The target is the Sporulation initiation factor Spo0A C-terminal domain-containing protein from Eubacteriales, possibly a single domain of it.

Target sequence: MQLIYETLRSLGLTSKYQGYQQLAEATKIVLENDNLMLNVTKNIYPEVAFRMKVTPQSVERNIRTAIEVCWRQSGPEGFSKIAGCNITRIPTNAEFIDMFAFYIKTHS

Starting minibinder, 69 residues: SSPVDRIIARLLRRYRDDPDPLFLRHQINQAVDEVFEEHGEGAPEENSDDEFEEHVAAALERRRAALAQ

The site comprises the target's loop residues Lys16 and Tyr17 and its helical residues Gln18, Ser58, Arg61, Asn62, Thr65, Glu68, Val69 and Arg72. All structures and binding effects here are computed, not measured, and may be mistaken.

The binder presents its second helix and the preceding loop. At one end, its Asp20 and Arg25 form salt bridges with target Arg72 and Glu68, respectively, and its Leu22 rests against target Glu68, Val69 and Arg72. Binder Phe23, His26 and Gln30 cover the target stretch from Lys16 to Gln18. Farther along, binder Asn29 and Asp33 both meet target Arg61 and hydrogen-bond to target Thr65 and Ser58, respectively.

## Variant 1

Predicted consequence of tyrosine in place of both Leu22 and Arg25, with glutamine in place of Val32: greatly weakened binding. No reliable pose emerges, so the new contacts are unknown. Tyrosine cannot reproduce the salt bridge to target Glu68, and a ring may fit poorly where leucine sat. The starting design stays.

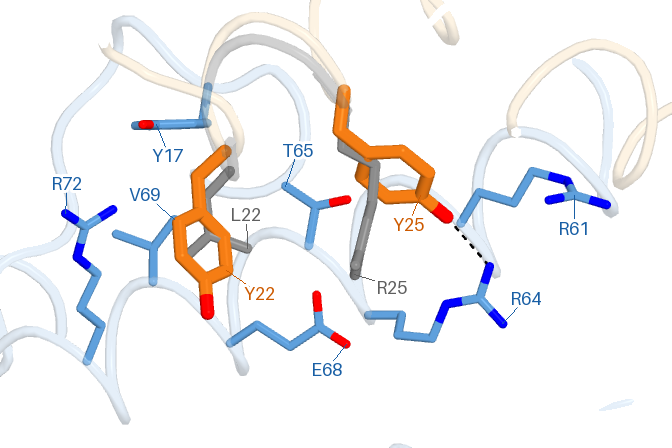
Tyrosine in place of Leu22 and Arg25 near target Glu68, Val69 and Arg72, with old side chains gray, new ones orange and target residues blue. In every panel, a dashed line is a polar contact in that particular model; the description keeps to bonds found in a majority of the models.

## Variant 2

Per the calculation, leucine in place of Arg25, asparagine in place of His26 and alanine in place of Glu37 appear to boost binding. Leu25 gives up the salt bridge to target Glu68 and only grazes target Thr65. Asn26 hydrogen-bonds to the target backbone at both Lys16 and Gln18, where histidine bonded only to Lys16. Ala37 makes no lasting contact.

Target Arg61 gains contact with binder Ile8 and a hydrogen bond with binder Asn29, but loses its salt bridge to binder Asp33. A compact amide that both donates and accepts hydrogen bonds may suit the exposed target backbone, though Asn26 is not tested alone. All three mutations carry forward.

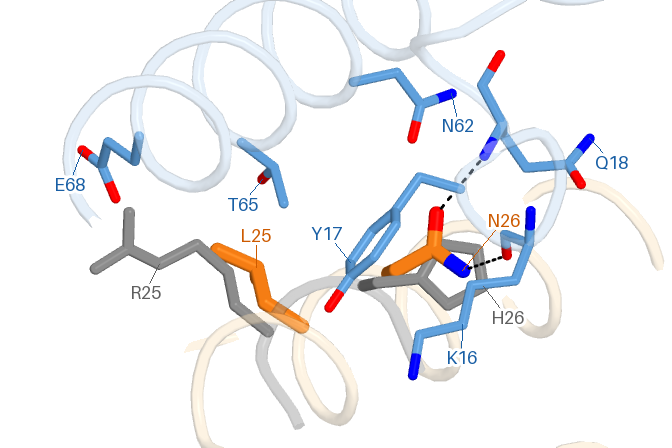
Asparagine in place of His26 and leucine in place of Arg25, with target Lys16, Gln18, Thr65 and Glu68.

## Variant 3

Relative to the best design so far, valine in place of Ile7, histidine in place of Asp18 and isoleucine in place of Val32 weaken the predicted association. Positions 7 and 18 have no stable target contact, and either side chain at 32 just brushes target Arg61. Binder Asp33 regains its bridge to that arginine, but packing is lost between binder Ile8 and the arginine, and between Asp33 and target Val54. Those losses may outweigh the gain, and the mutations are dropped.

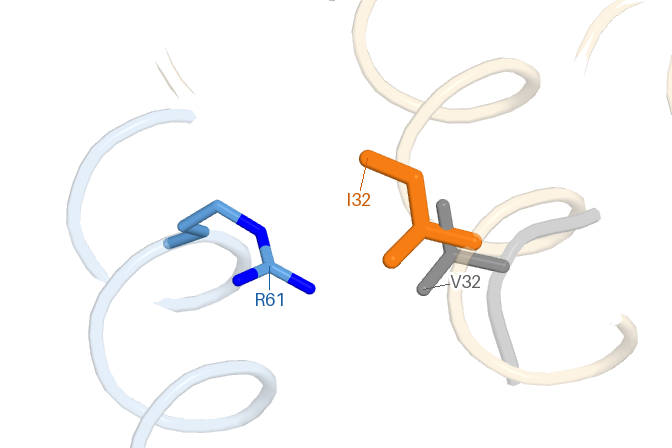
Isoleucine in place of Val32 beside target Arg61.

## Variant 4

When the binder takes valine in place of Ile7, glutamate in place of Gln27 and methionine in place of Arg64, predicted affinity rises. None of these positions steadily touches the target, so the effect is presumably indirect. Binder Val4 replaces Ile8 against target Arg61, binder Asp20 adds a salt bridge to target Lys16, and binder Leu25 settles onto target Thr65.

Binder Asn26 loses its bond to the target Lys16 backbone, and binder Asn29 loses a bond to target Arg61. The binder may be sitting a little differently. This becomes the best design so far.

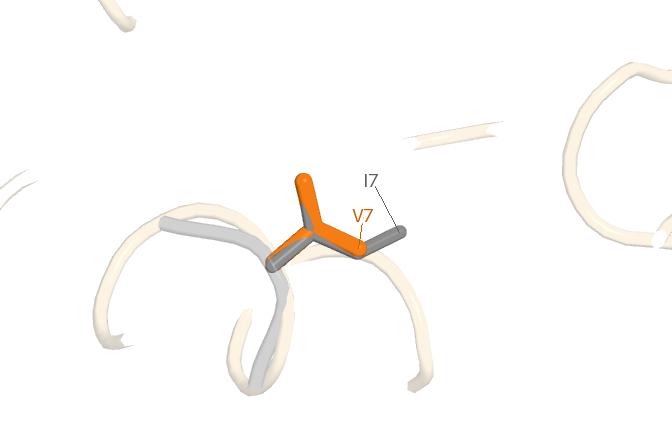
Valine in place of Ile7, with the old binder laid onto the new pose and no target residue near enough to draw.

## Variant 5

Modelled consequence of histidine in place of Asp18, isoleucine in place of Val32 and tyrosine in place of His39: weakened binding. The two loop positions stay off the target, and position 32 still skims target Arg61. Binder Val4 loses its packing against that arginine, but the contacts otherwise explain little. Variant 4 stays.

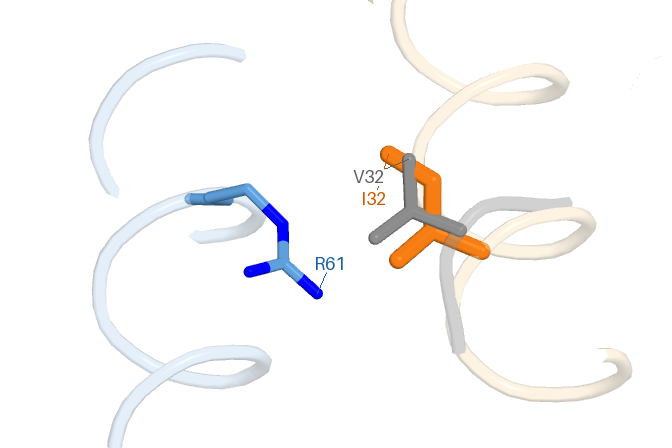
Isoleucine in place of Val32, with target Arg61.

## Variant 6

Per the prediction, isoleucine in place of Val32, glutamate in place of Phe36 and tyrosine in place of Phe52 appear to be roughly neutral. Ile32 and Glu36 only graze target Arg61, with no new salt bridge, and Tyr52 stays clear. Ile32 thus seems tolerable, which casts some suspicion on His18 in variants 3 and 5. Nothing carries forward.

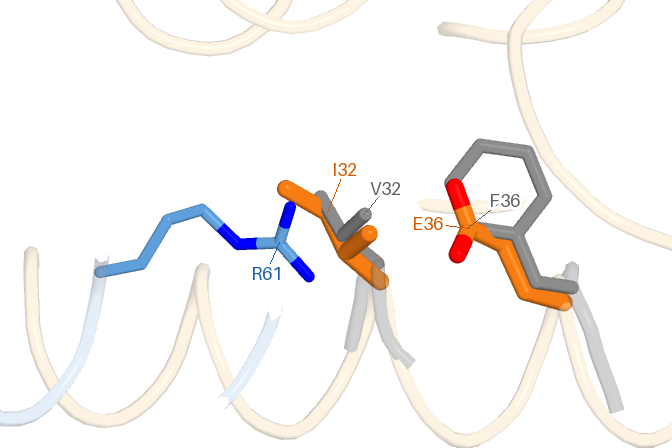
Isoleucine in place of Val32 and glutamate in place of Phe36 near target Arg61.

## Variant 7

Compared with the best design so far, aspartate in place of Leu22, asparagine in place of Leu25 and tyrosine in place of Asn29 sharply weaken the computed association. The pose is uncertain. Polar groups probably cover target Val69 and Thr65 less well than leucines do, and tyrosine may be too large to copy the hydrogen bonds from Asn29 to target Thr65 and the Arg61 backbone. The variant is set aside.

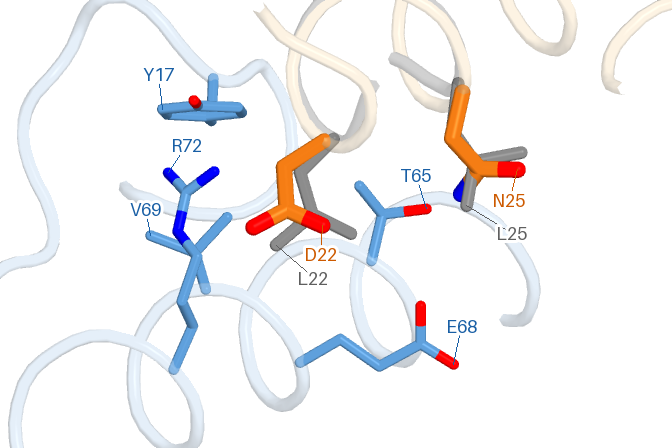
Aspartate in place of Leu22 and asparagine in place of Leu25, laid onto the earlier pose beside target Thr65, Val69 and Arg72.

## Variant 8

When you put arginine in place of Leu25, aspartate in place of Asn26 and glycine in place of Val56, expected affinity falls steeply. Arg25 restores the salt bridge to target Glu68 and bonds to target Thr65, while Asp26 keeps the bond to the target Gln18 backbone. However, binder Asn29 and Gln30 lose their bonds to target Thr65 and Asn62, respectively. Arginine may be competing for the threonine, and glycine could loosen the binder's third helix. None is kept.

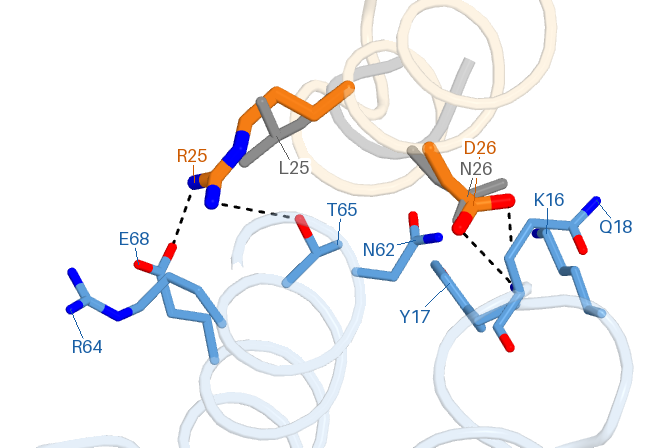
Aspartate in place of Asn26 and arginine in place of Leu25, with target Gln18, Thr65 and Glu68.

## Variant 9

Computed consequence of methionine in place of Asn29, isoleucine in place of Val32 and leucine in place of Ala43: weakened binding. Met29 lies against target Ser58 and Arg61 without the asparagine's hydrogen bonds, and the other two make no stable contact. Binder Asp5 gains a salt bridge to target Arg61, while binder Asp20 loses its bridge to target Lys16. Nonpolar contact seems a poor substitute for the amide, and variant 4 remains.

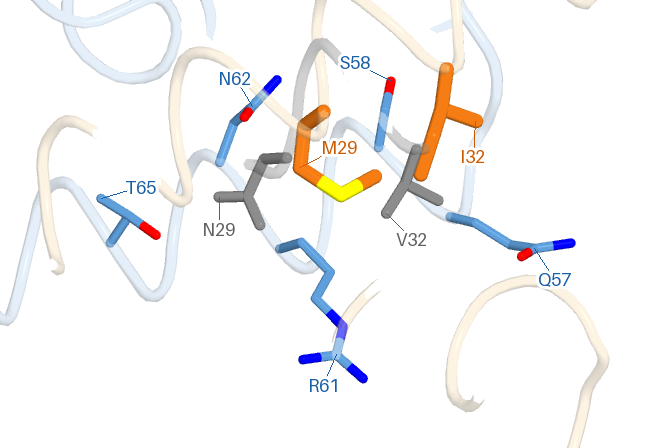
Methionine in place of Asn29 and isoleucine in place of Val32 near target Ser58, Arg61 and Thr65.

## Variant 10

Per the modelling, threonine in place of Leu25, glutamate in place of Asn29 and asparagine in place of Asp33 appear to compromise binding severely. Glu29 takes over position 33's bonds to target Ser58 and Arg61, and Asn33 turns to target Gln18. Target Thr65 loses its hydrogen bond from position 29 and most of its contact with position 25, which may account for the drop. The mutations are discarded.

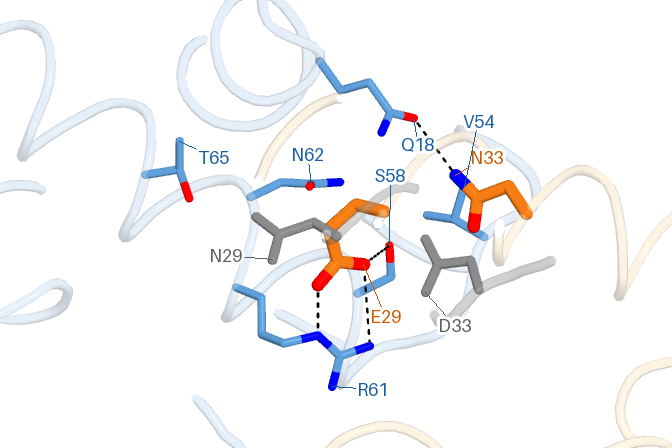
Glutamate in place of Asn29 and asparagine in place of Asp33, with target Gln18, Ser58, Arg61 and Thr65.

## Variant 11

Relative to the best design so far, lysine in place of Leu25, glycine in place of Asn26 and isoleucine in place of Val32 greatly weaken the predicted association. Lys25 trades packing against target Thr65 for a salt bridge to target Glu68, and binder Asn29 and Gln30 lose the same bonds as in variant 8. Gly26 gives up both the contact with target Tyr17 and the bond to the target Gln18 backbone. Again the bridge apparently fails to cover the losses, and variant 4 stays.

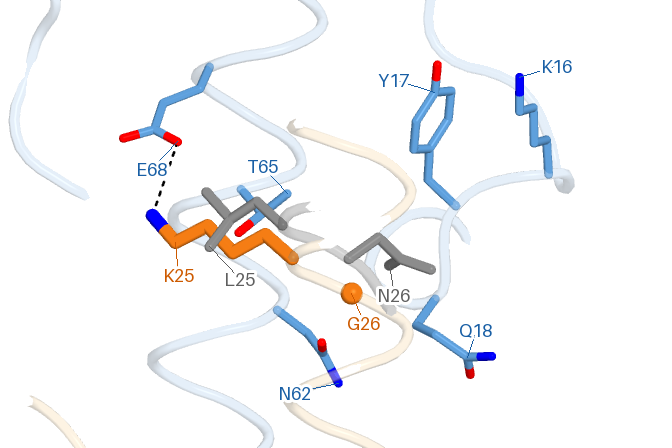
Glycine in place of Asn26 and lysine in place of Leu25 near target Tyr17, Gln18, Thr65 and Glu68.

## Variant 12

When the binder carries aspartate in place of Asn29, arginine in place of Val32 and leucine in place of Asp33, modelled affinity plunges. There is no dependable pose to inspect. Leucine cannot keep the hydrogen bond to target Ser58 or the salt bridge to target Arg61 that Asp33 makes in variant 4, and Arg32 might repel that arginine. The variant is dropped.

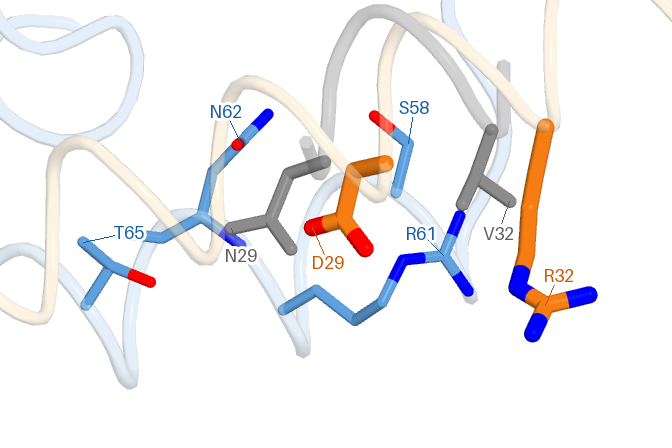
Aspartate in place of Asn29 and arginine in place of Val32, laid onto the earlier pose near target Ser58, Arg61 and Thr65.

## Variant 13

Predicted consequence of aspartate in place of Pro19, with methionine in place of both Asn29 and His55: much weaker binding. Met29 again exchanges hydrogen bonds for packing, while positions 19 and 55 stay off the target. Binder Gln30 also loses its bond to target Asn62, and binder Asp33 its bridge to target Arg61, perhaps explaining a larger fall than in variant 9. None carries forward.

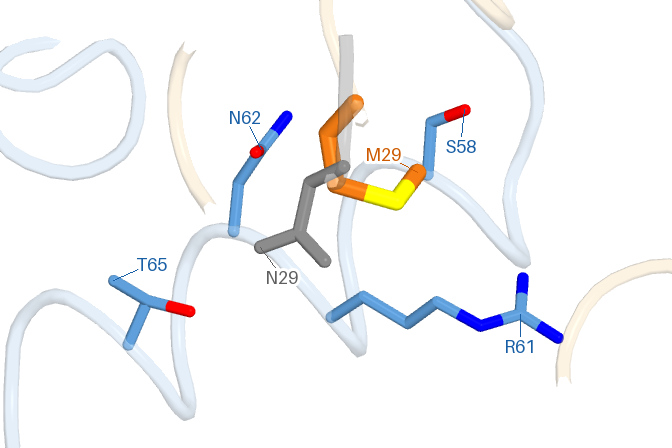
Methionine in place of Asn29 among target Ser58, Arg61, Asn62 and Thr65.

## Variant 14

Per the calculation, methionine in place of Asn26, aspartate in place of Asn29 and serine in place of Gln30 appear to compromise binding badly. The binder cannot be placed with confidence. The original amides hydrogen-bond across target Gln18, Arg61, Asn62 and Thr65, so changing them together plausibly dismantles the polar center of the interface. Variant 4 stands.

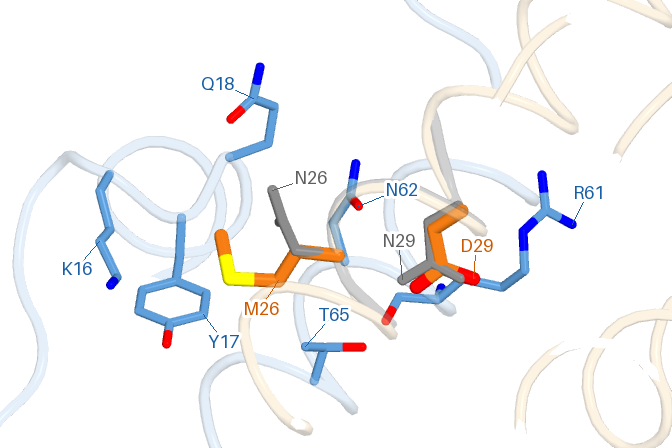
Methionine in place of Asn26 and aspartate in place of Asn29, laid onto the earlier pose with target Tyr17, Gln18, Arg61 and Thr65.

## Variant 15

Against the best design so far, methionine in place of Ile8, asparagine in place of Asp20 and arginine in place of Leu22 drastically weaken the modelled association. No trustworthy pose results. Asn20 lacks the charge that paired with target Lys16 and Arg72, and Arg22 would bring a positive charge near the latter, so repulsion is a possible cause. The mutations are set aside.

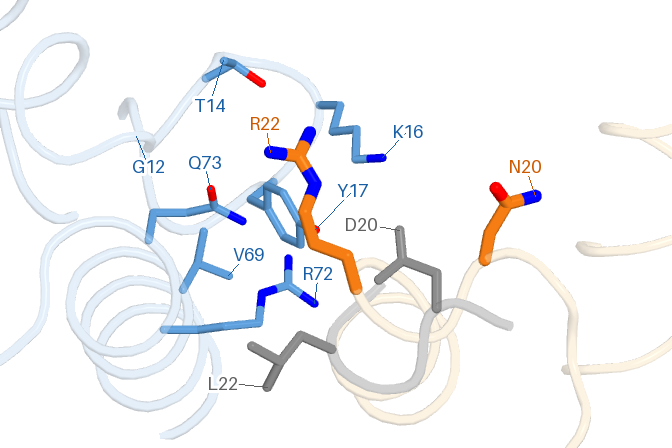
Arginine in place of Leu22 and asparagine in place of Asp20, laid onto the earlier pose near target Lys16, Val69 and Arg72.

## Variant 16

When you put glutamate in place of Asp20, glycine in place of Leu22 and tyrosine in place of Phe23, predicted affinity falls. Glu20 pairs with target Lys16 but no longer with target Arg72, and Gly22 makes only glancing contacts. Tyr23 lies against target Lys16 and Tyr17 as phenylalanine did, so the loss more likely comes from the other two mutations. The variant is not kept.

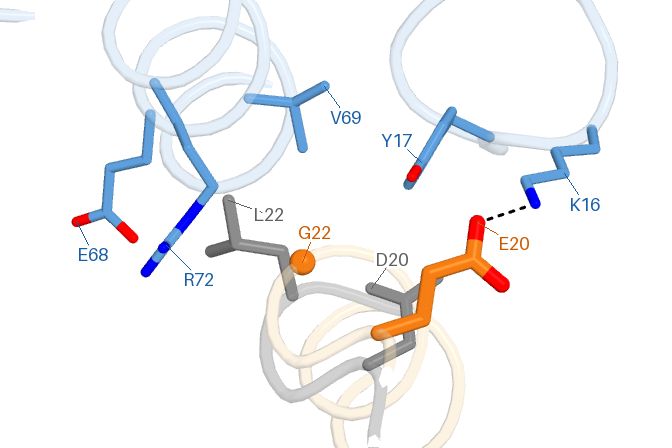
Glycine in place of Leu22 and glutamate in place of Asp20, with target Lys16, Glu68, Val69 and Arg72.

## Variant 17

Expected consequence of glutamate in place of Phe23, histidine in place of Asn29 and asparagine in place of Gln30: far weaker binding. Glu23 gains a salt bridge to target Lys16 but leaves target Tyr17. His29 keeps the bond to target Thr65 but not to the target Arg61 backbone, and the shorter Asn30 bonds to target Gln18 instead of Asn62. The new polar contacts seem not to repay those lost, and variant 4 remains.

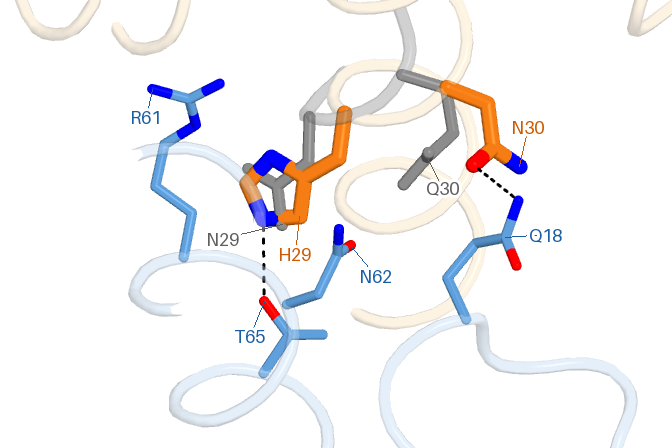
Histidine in place of Asn29 and asparagine in place of Gln30 near target Gln18, Arg61, Asn62 and Thr65.

## Variant 18

Per the prediction, aspartate in place of both Val4 and Ile8, with histidine in place of Asn29, appears to compromise binding heavily. The pose is too uncertain to show whether either acid pairs with target Arg61, which the old side chains touched. Charges at these nonpolar positions could disturb the binder's first helix, and His29 may contribute. The mutations are dropped.

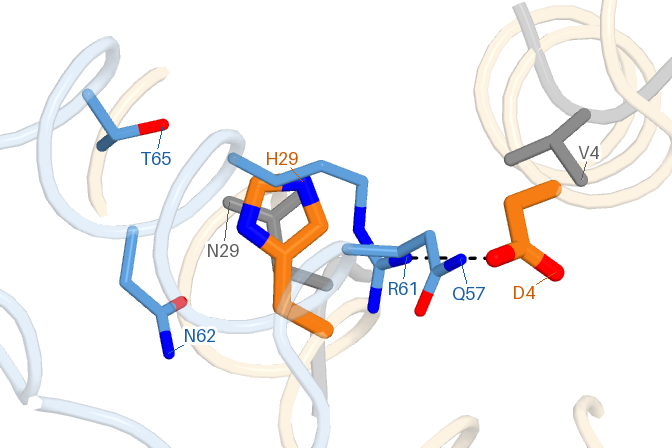
Histidine in place of Asn29 and aspartate in place of Val4, with target Gln57, Arg61, Asn62 and Thr65.

## The resulting design

The best design overall is variant 4: SSPVDRVIARLLRRYRDDPDPLFLLNEINQAVDEVFAEHGEGAPEENSDDEFEEHVAAALERRMAALAQ

It is predicted to bind far better than the start, with a confidently modelled interface. It carries Leu25, Asn26 and Ala37 from variant 2, plus Val7, Glu27 and Met64.

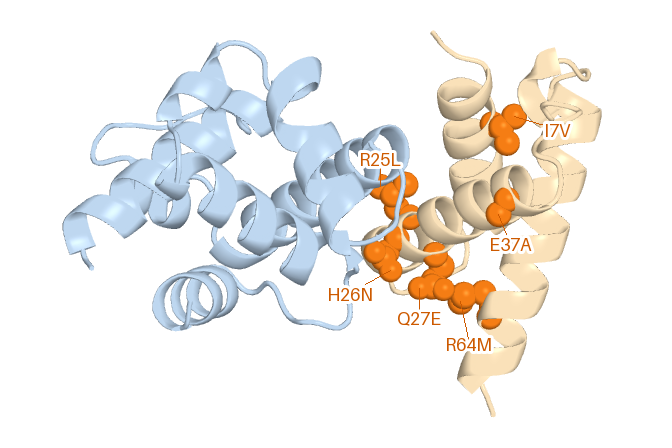
The whole final complex, with the target pale blue, the binder pale orange and side chains that differ from the start as orange spheres.

## What this target wants

Because mutations come in groups, single-position preferences are inferences. At the center, the predictions favor neutral amides on the binder: Asn26 for the target Gln18 backbone, Asn29 for target Thr65 and the Arg61 backbone, and Gln30 for target Asn62. Beside these they favor nonpolar cover, with Leu22 over target Val69, an aromatic ring at 23 against target Lys16 and Tyr17, Leu25 on target Thr65 and Val4 on target Arg61. Binder acids hold the ends, Asp20 pairing with target Lys16 and Arg72, and Asp33 with target Ser58 and Arg61.

The predictions disfavor every variant that replaces binder Leu22 or Asn29. They also argue against acids at binder positions 4 and 8, a positive charge at 25, and new salt bridges that cost existing packing or central hydrogen bonds.